# Substitutions in an antibody Fv against translation initiation factor IF-1

The target is translation initiation factor IF-1 from Myxococcota: MSTRKRRPGGRRKKKKKKRKDFDGPQEQRDDHIKLEGVVTNVFAGGQFEVETDAGTKVRAQLCGRMRKFRIRVILGDRVTVALSPYDLTHGMIVYRAK

The starting Fv, numbered sequentially along each chain: VH: QVQLQESGPGLVKPSETLSLTCTVSGGSSSTIIILSGWIRQPPGKGLEWIGSILKPRRTKYNPSLKSRVTISVDTSKNQFSLKMNSMTAADTAVYYCARTEIELLDKSGKDPLIIKMYWGQGTLVTVSS VL: QSALTQPPSVSGAPGQRVAISCTGSSAIIGFGDNLHWYQQLPRTAPKLLIYGNNQRSSGVPDRFSGSQSGTSASLVITGLQPEDEADYFCQSYDRREEAAVFGTGTKVTVL

In silico complex, binder last:
């Protein structure tokens, strides 16, 4: 029970804690494009390749909520990716189906 | 059939604020995602992206300009606007409005995303005392 | 200051093939199908030619083609025509800076 909590680092409070990658817009964004697909590759650093049902491939990482709740995503999982209209080849995995 | 037209002053004094409006006509409401933006081109030079807007409070700006740029949209008038503070001679350029329409195909379809892009004619803005 | 570099100019005779390179860091180019090409005829607004590395926009002749490999992309014009004399810009998205980035531009001259 002595290792229940670990803060990331003291210096992070000195600089504004806004981390656009963690609590990013994909979870509250109705202007992102949501596509369903299957995980076709898993890369280092928490990166995934997803082949969408339309046959396109995207590079994605887990959204902040899924990382916070330690949701695991592996090869072959069916997922939903959220893409910014600014970059249709990269996005966030926002949901894992069974 | 979509047409864009820039409007605003062609001459701005140093330190003043540029205000431009882009009026969109002929557009379809059936388009799923619309990205409206501003690009500029100094005379004889290349293109520089200023910023883009998806909807109110969903904007992205060129980091080098972000501190003095605001882009807004007025859907009731089919218009979007650029406001740029603290103009200098280095800001003299042709200013273009642009509209990107992204059509999502059904997830059962085989066709890729369809992207259409429309540009205004451009308006020269000169910053001179 | 563009992070996408193009040759300042290329030239060819009518009917020949020309190629325009666009190179940048791996942060800007080489992450899938996100590289676009624009044609700008003299005194006109740019026009989208190629999107998603290799997809021709509506009405673009098939003598225009795009490709991307590694941190480099290429626009190829075969069967060069006098009306192809224009400036050409590549464009990508810098995900680190969250910004669209245009290339330095290439003037194509038809001899």
């Amino acid at each position: 029970m002595s290792t229940r909590k670990r803060r990331p680092g003291g210096r992070r409070k000195k600089k504004k804690k806004k981390r656009k990658d963690f609590d990013g817009p994909q979870e509250q964004r109705d202007d992102h494009i949501k596509l369903e697909g299957v995980v076709t590759n898993v890369f280092a650093g928490g990166q995934f390749e997803v082949e969408t049902d339309a046959g396109t491939k995207v590079r994605a990482q887990l959204c902040g909520r899924m990382r916070k709740f330690r949701i695991r995503v592996i090869l072959g999982d069916r997922v939903t990716v959220a893409l910014s209209p600014y970059d249709l080849t990269h996005g966030m995995i926002v949901y894992r189906a069974k | 059939q979509v047409q864009l037209q820039e409007s605003g002053p062609g001459l701005v004094k140093p330190s003043e604020t540029l205000s431009l409006t882009c009026t969109v006509s002929g557009g379809s409401s059936s388009t799923i995602i619309i990205l409206s933006g501003w690009i500029r081109q100094p005379p004889g030079k290349g293109l520089e992206w200023i910023g883009s807007i998806l909807k109110p409070r969903r904007t992205k700006y060129n980091p080098s300009l972000k501190s003095r740029v605001t882009i807004s949209v007025d859907t009731s008038k089919n218009q979007f606007s650029l406001k740029m503070n603290s103009m200098t001679a280095a800001d003299t350029a042709v200013y273009y409005c642009a509209r990107t329409e992204i059509e999502l195909l059904d997830k059962s379809g085989k066709d890729p995303l369809i992207i259409k892009m429309y540009w205004g004619q451009g308006t020269l803005v000169t910053v001179s005392s | 200051q563009s992070a996408l570099t193009q040759p300042p100019s290329v030239s060819g005779a009518p009917g020949q093939r020309v190629a325009i390179s666009c190179t940048g860091s791996s942060a800007i180019i080489g992450f899938g199908d996100n590289l676009h090409w624009y044609q700008q005829l003299p005194r006109t607004a740019p026009k989208l030619l190629i999107y998603g590395n290799n997809q021709r926009s509506s009405g673009v002749p098939d003598r225009f083609s795009g490709s991307q490999s590694g941190t480099s992309a290429s626009l190829v014009i075969t069967g060069l025509q006098p009306e192809d004399e224009a400036d050409y810009f590549c464009q990508s998205y810098d995900r680190r800076e969250e910004a669209a980035v245009f290339g330095t531009g290439t003037k194509v001259t038809v001899l």

All structures here are computed, not measured, so every effect on binding is a prediction.

## 1. Do heavy P56R, L104Y and D111Q with light A100H favour or disfavour the predicted complex?

They favour it, and this mutant becomes the template. In CDR-H3, heavy Y104 reaches target I33, which the leucine did not, plausibly covering more nonpolar surface. Light H100 grazes target Y86, heavy Q111 stays marginal, and heavy R56 makes no lasting contact. Light F31 also gains target K57 and V58. No single substitution can take the credit.

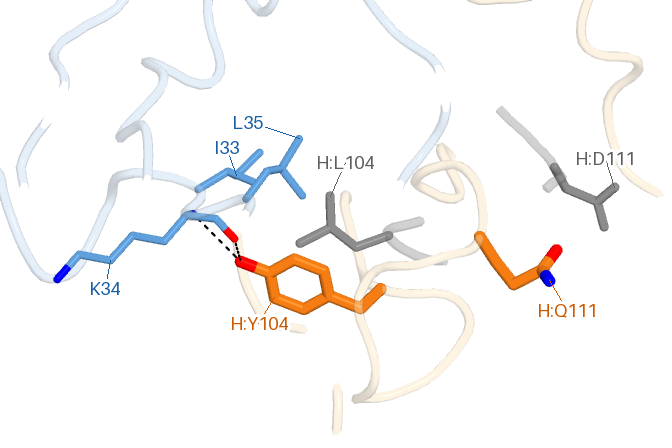
Heavy L104Y and D111Q near target I33, K34 and L35, with old side chains gray, new ones orange and target residues blue. Only one of the repeated predictions is pictured each time, with dashes for its possible hydrogen bonds; the text counts only contacts that most of the models share.

## 2. Are heavy Y104F and light F31V likely to reinforce the interaction?

No, they likely undermine it, so the template stays. Heavy F104 still meets target I33. In CDR-L1, however, light V31 leaves the target strand at K57, V58 and R59 for T89 and H90. Losing a broad ring against that strand may be the cost.

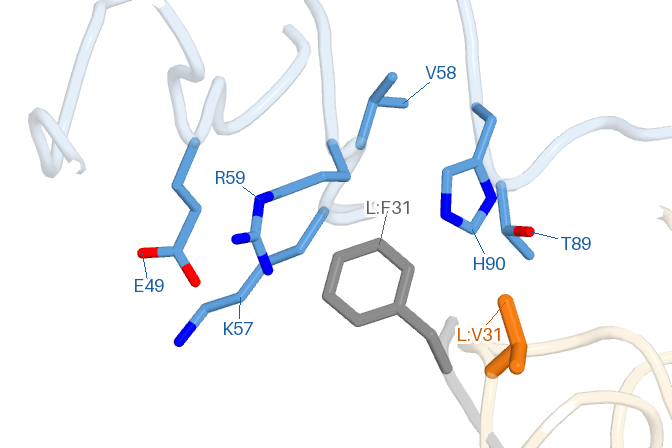
Light F31V with target K57, V58, R59, T89 and H90.

## 3. Are heavy L54Y and K110N expected to enhance or reduce affinity?

Neither, and the template is kept. In CDR-H2, heavy Y54 touches target D31, P85 and Y86 just as leucine does, so the ring finds no new partner. Heavy N110 gives up only a faint contact with target D53.

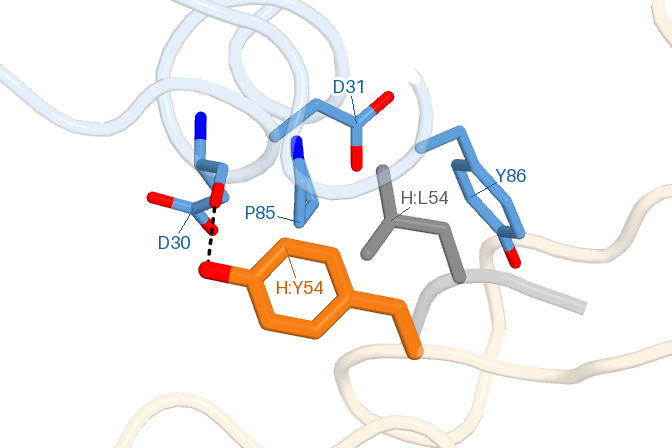
Heavy L54Y beside target D31, P85 and Y86.

## 4. Before ordering heavy L35I and light Y93S, should we expect them to hurt binding?

Yes, predicted binding suffers badly, with no reliable pose, and both are dropped. In the template, heavy L35 lies against target P85 and Y86, and light Y93 against target Y86 and D87. Reshaping one side chain and removing the other's ring probably loosens the hold on this loop.

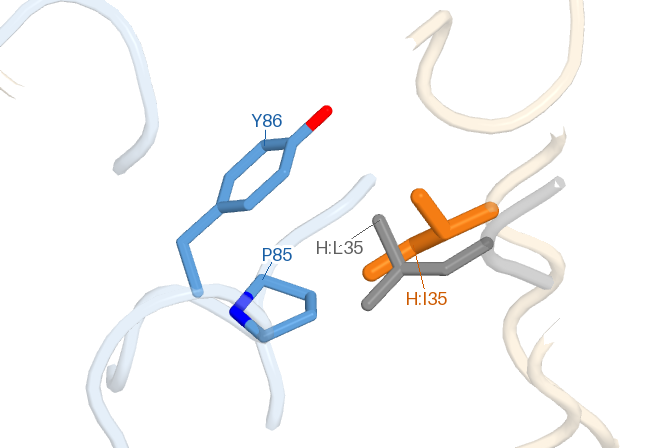
Heavy L35I with target P85 and Y86.

## 5. Do heavy L54V and light Y93T make a weaker predicted binder?

Yes, weaker, and the template stands. Heavy V54 keeps the leucine's partners. Light T93 hydrogen-bonds to the backbone of target Y86 but no longer rests against that residue, while light R95 loses target D87. The new bond seemingly cannot repay the lost bulk.

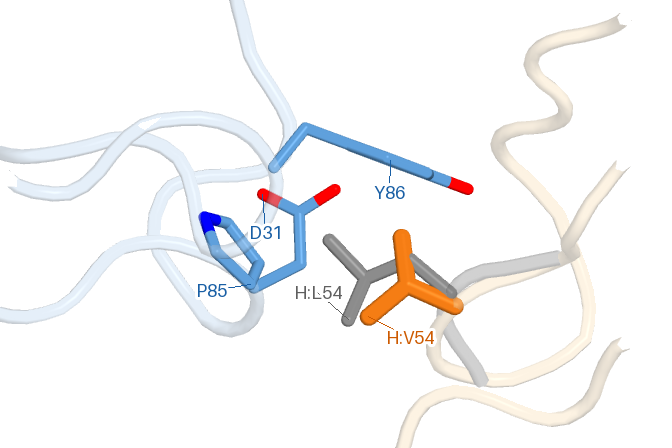
Heavy L54V near target D31, P85 and Y86, with the old binder laid onto the new pose.

## 6. Is modelled complex formation favoured by heavy S52L, R58L, Y104W and L113W?

It is strongly disfavoured, and the mutant, which cannot be placed with confidence, is discarded. In the template, heavy S52 and R58 hydrogen-bond through their backbones to target Y86, while heavy Y104 and L113 meet target I33. Larger side chains may crowd these sites, though the culprit is unknown.

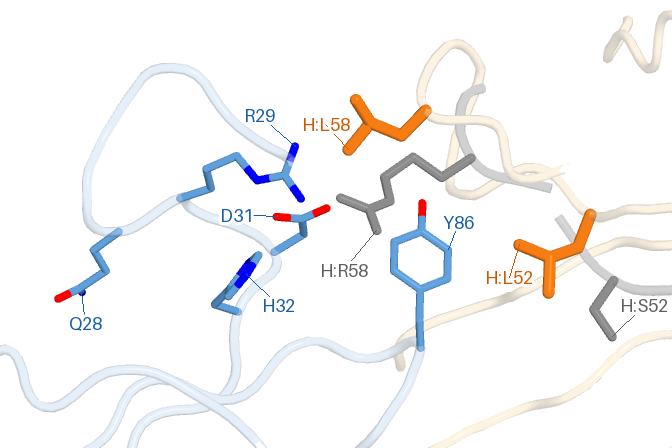
Heavy R58L and S52L near target R29, D31 and Y86.

## 7. Is the interaction likely to be reinforced by heavy I33Q and Y104N with light Y93L and R95Y?

No, it is likely much undermined, leaving no trustworthy pose and the same template. Polar amides replace heavy side chains that cover target P85 and I33, probably a poor match for those nonpolar residues. The light substitutions also remove a ring and a positive charge beside target D87.

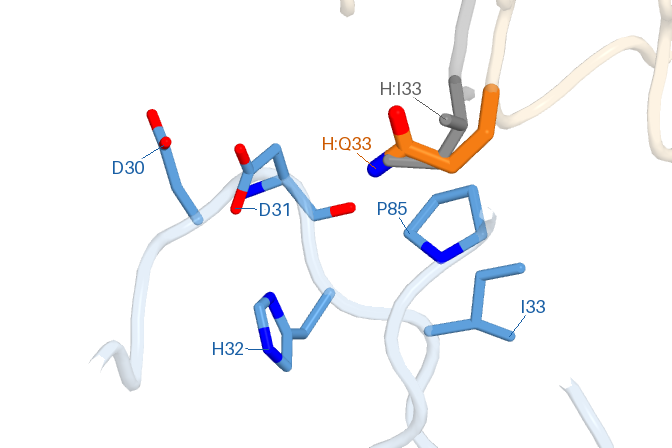
Heavy I33Q near target D31, I33 and P85.

## 8. Are light R95Y and R96M expected to be affinity-enhancing or affinity-reducing?

Sharply reducing: no dependable pose emerges, and neither is kept. In the template, light R95 lies against target D87 and H90, whereas light R96 has no stable partner. That makes R95 the likelier loss, since its charge complements the aspartate.

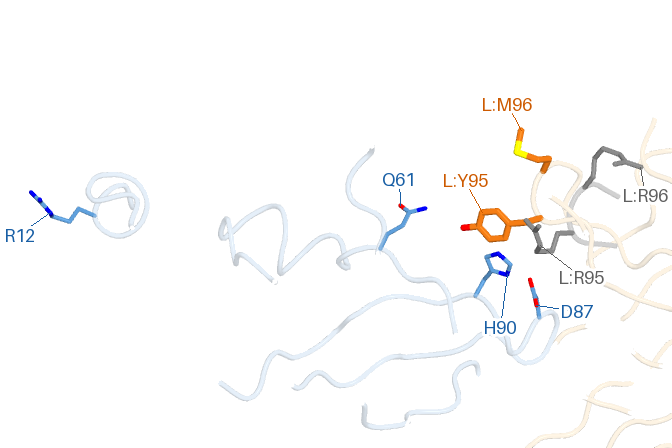
Light R95Y and R96M near target D87 and H90.

## 9. Before heavy I33N, K60M, Y104W and K110I go on the order sheet, are they predicted to hurt binding?

Yes, severely, so the template remains. The mutant's pose is too uncertain to interpret. Heavy I33, which sits against target D31 and P85, again turns polar, and heavy K60, a neighbour of target Y86, loses its charge. These effects cannot be separated from the rest.

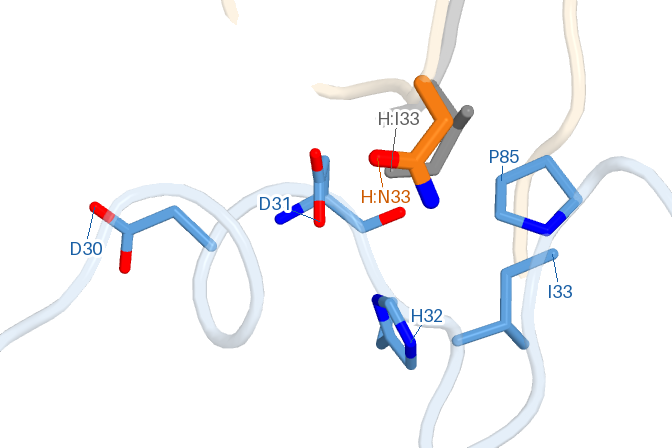
Heavy I33N near target D31, I33 and P85, with the mutant laid onto the template's pose.

## 10. Do heavy L54M and light Y93W weaken predicted binding?

No, they strengthen it, giving a new template. Light W93 keeps target Y86 and D87, and its wider ring may cover them more fully. Heavy M54 retains target D31 and P85 but lets go of Y86, as does the backbone hydrogen bond from heavy R58. The contacts alone do not explain the gain.

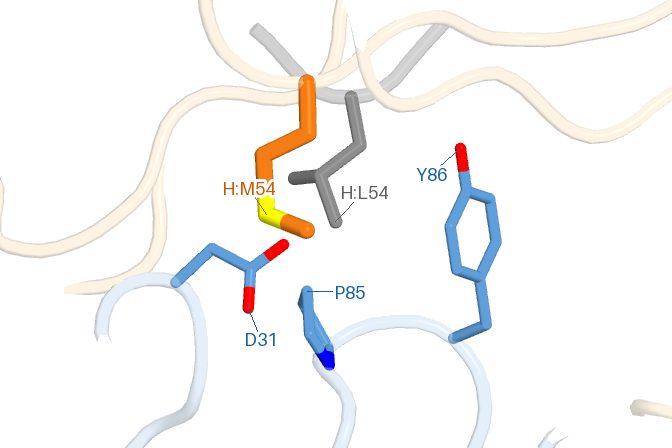
Heavy L54M beside target D31, P85 and Y86.

## 11. Do heavy S52V and M54K favour or disfavour the modelled complex?

They strongly disfavour it and are set aside. Heavy K54 forms a salt bridge with target D31, but heavy V52 loses the backbone hydrogen bond to target Y86. Branching at 52 may displace the backbone, or a charge may sit poorly beside target P85.

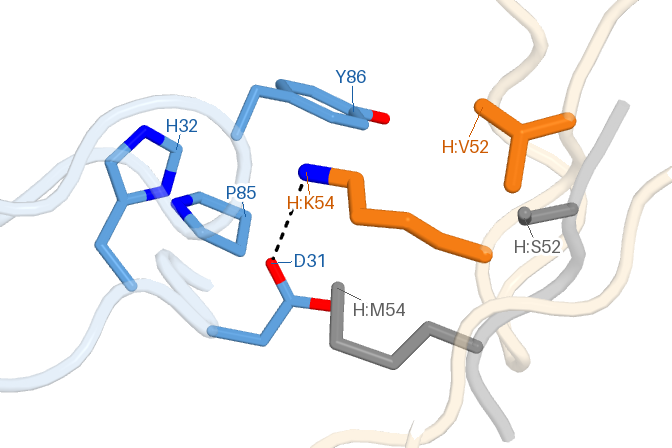
Heavy M54K and S52V near target D31, P85 and Y86.

## 12. Are heavy I33V and L35G likely to reinforce the interaction?

No, they likely undermine it greatly, and the template is unchanged. No convincing pose remains. These CDR-H1 side chains together cover target D31, I33, P85 and Y86, so shortening one and removing the other probably leaves a gap.

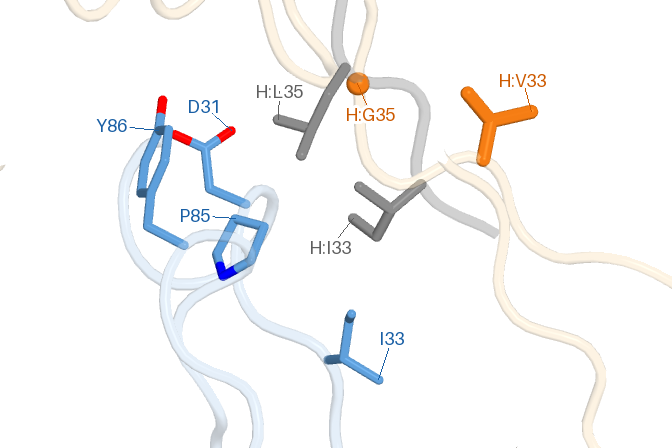
Heavy I33V and L35G with target D31, I33, P85 and Y86.

## 13. Should heavy Y104V and light F31M enhance or reduce affinity?

They are expected to reduce it, so the template holds. Heavy V104 keeps target L35 but loses the tyrosine's hydrogen bond to the target K34 backbone, while heavy Q111 gains one to the target E36 backbone. Light M31 only brushes target R59 and T89, giving up the ring's broad contact with the strand.

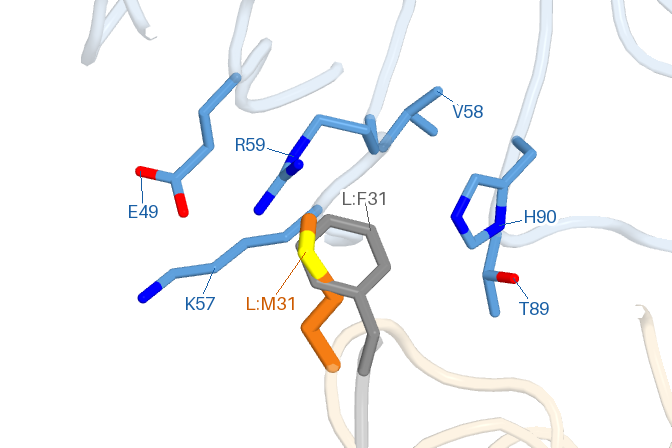
Light F31M with target K57, V58, R59 and T89.

## 14. Before ordering heavy S52T and I102V with light F31Y and N34D, should we expect binding to suffer?

Yes, predicted binding falls steeply, and none is kept. Heavy T52 preserves the bond to target Y86, and light D34 still meets target T89. But heavy V102 no longer reaches target P85, and light Y31 merely skims target E49 and K57. Even an added hydroxyl may unseat this ring.

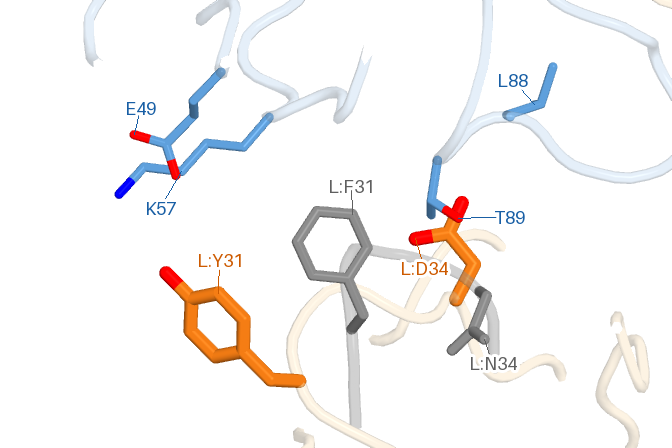
Light F31Y and N34D near target E49, K57 and T89, with the old binder laid onto the new pose.

## 15. Do light F31Q and R95V make a weaker predicted binder?

Yes, far weaker, with no credible pose, so the template stays. Glutamine lacks the flat face that lies along target K57 to R59. Valine can neither reproduce the arginine's hydrogen bond to target H90 nor complement target D87.

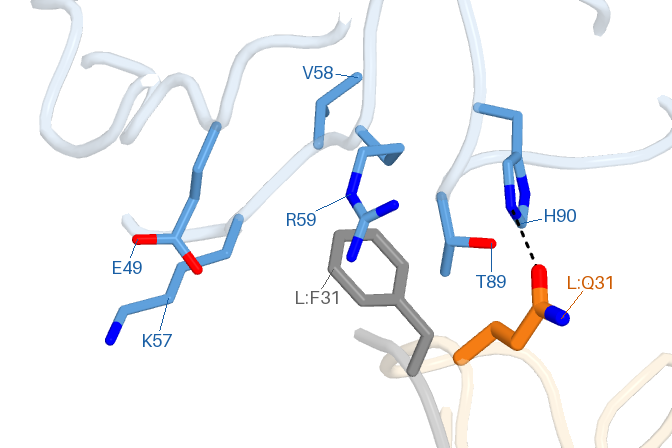
Light F31Q with target K57, V58, R59 and H90.

## 16. Is the predicted complex favoured or disfavoured by heavy I53N and light F31M?

Strongly disfavoured, and both are dropped. Light M31 keeps only target R59, and new contacts from light D33 to target T56 and K57 do not compensate. Heavy N53 is as peripheral to target Y86 as the isoleucine, so any harm it does may lie in the shape of CDR-H2.

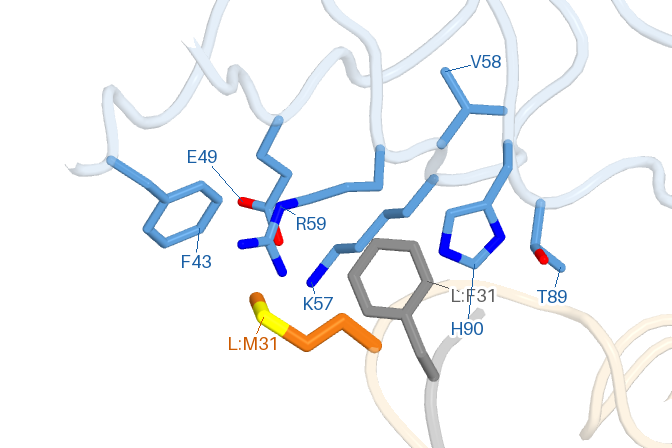
Light F31M near target K57, V58, R59 and H90.

## 17. Is the interaction likely to be reinforced by heavy I102F and Y104V?

Yes, likely reinforced, and this mutant becomes the template. Heavy F102 keeps target I33 and P85 and extends to L88, apparently filling a nonpolar patch. Heavy V104 again holds target L35 without the hydrogen bond. That bond therefore seems dispensable here, which points to light F31M as the likelier liability in mutant 13.

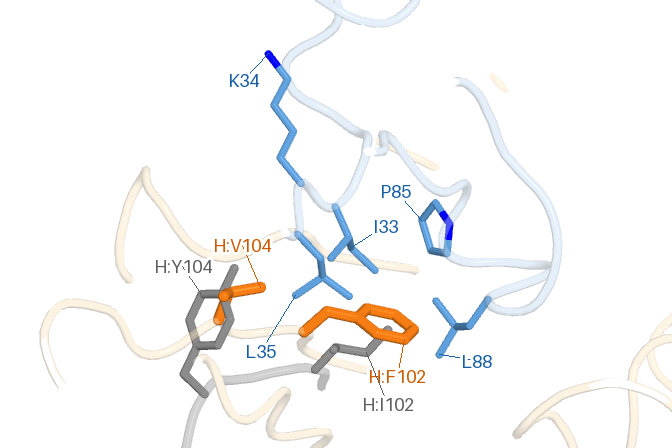
Heavy I102F and Y104V with target I33, K34, L35, P85 and L88.

## 18. Are heavy P112V and light Q55F expected to enhance or reduce affinity?

They are expected to enhance it, and both are carried forward. In CDR-L2, light F55 settles against target T56, where glutamine had no lasting contact, and light F31 adds target E49. Heavy V112 loses a slight touch on target A54. The wider light-chain footprint may explain the gain, though neither substitution is tested alone.

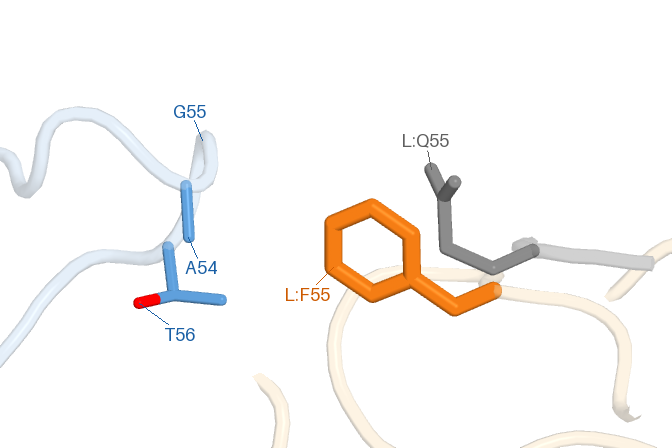
Light Q55F near target A54, G55 and T56.

## What does this target want from a binder?

Mutant 18 is the best design overall, predicted to bind far better than the start and with a confidently modelled interface: VH: QVQLQESGPGLVKPSETLSLTCTVSGGSSSTIIILSGWIRQPPGKGLEWIGSIMKRRRTKYNPSLKSRVTISVDTSKNQFSLKMNSMTAADTAVYYCARTEFEVLDKSGKQVLIIKMYWGQGTLVTVSS VL: QSALTQPPSVSGAPGQRVAISCTGSSAIIGFGDNLHWYQQLPRTAPKLLIYGNNFRSSGVPDRFSGSQSGTSASLVITGLQPEDEADYFCQSWDRREEAHVFGTGTKVTVL

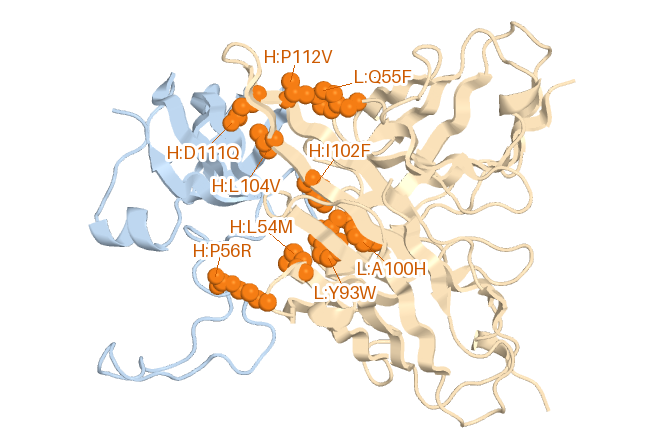
The final complex, with the target pale blue, the binder pale orange and side chains that differ from the start as orange spheres.

The predictions favour a close hold on the target loop from P85 to L88. That means full-sized nonpolar side chains at heavy I33 and L35, a small serine at heavy 52, and a large aromatic at light 93. Phenylalanine at heavy 102 joins this loop to target I33, and valine then suffices at heavy 104. Heavy 54 accommodates leucine, methionine or tyrosine.

On the target strand from T56 to R59, the models favour phenylalanines at light 31 and 55. Positive charges suit the acidic loop residues: in the final model, light R95 pairs with target D87, heavy K55 with D30 and heavy R58 with D31.

The predictions argue against replacing light F31 or R95, shrinking light 93, enlarging heavy S52, or altering heavy I33 and L35. They also warn against giving up close fit for a new hydrogen bond or salt bridge. Because every mutant combines substitutions, these preferences for individual positions remain inferences.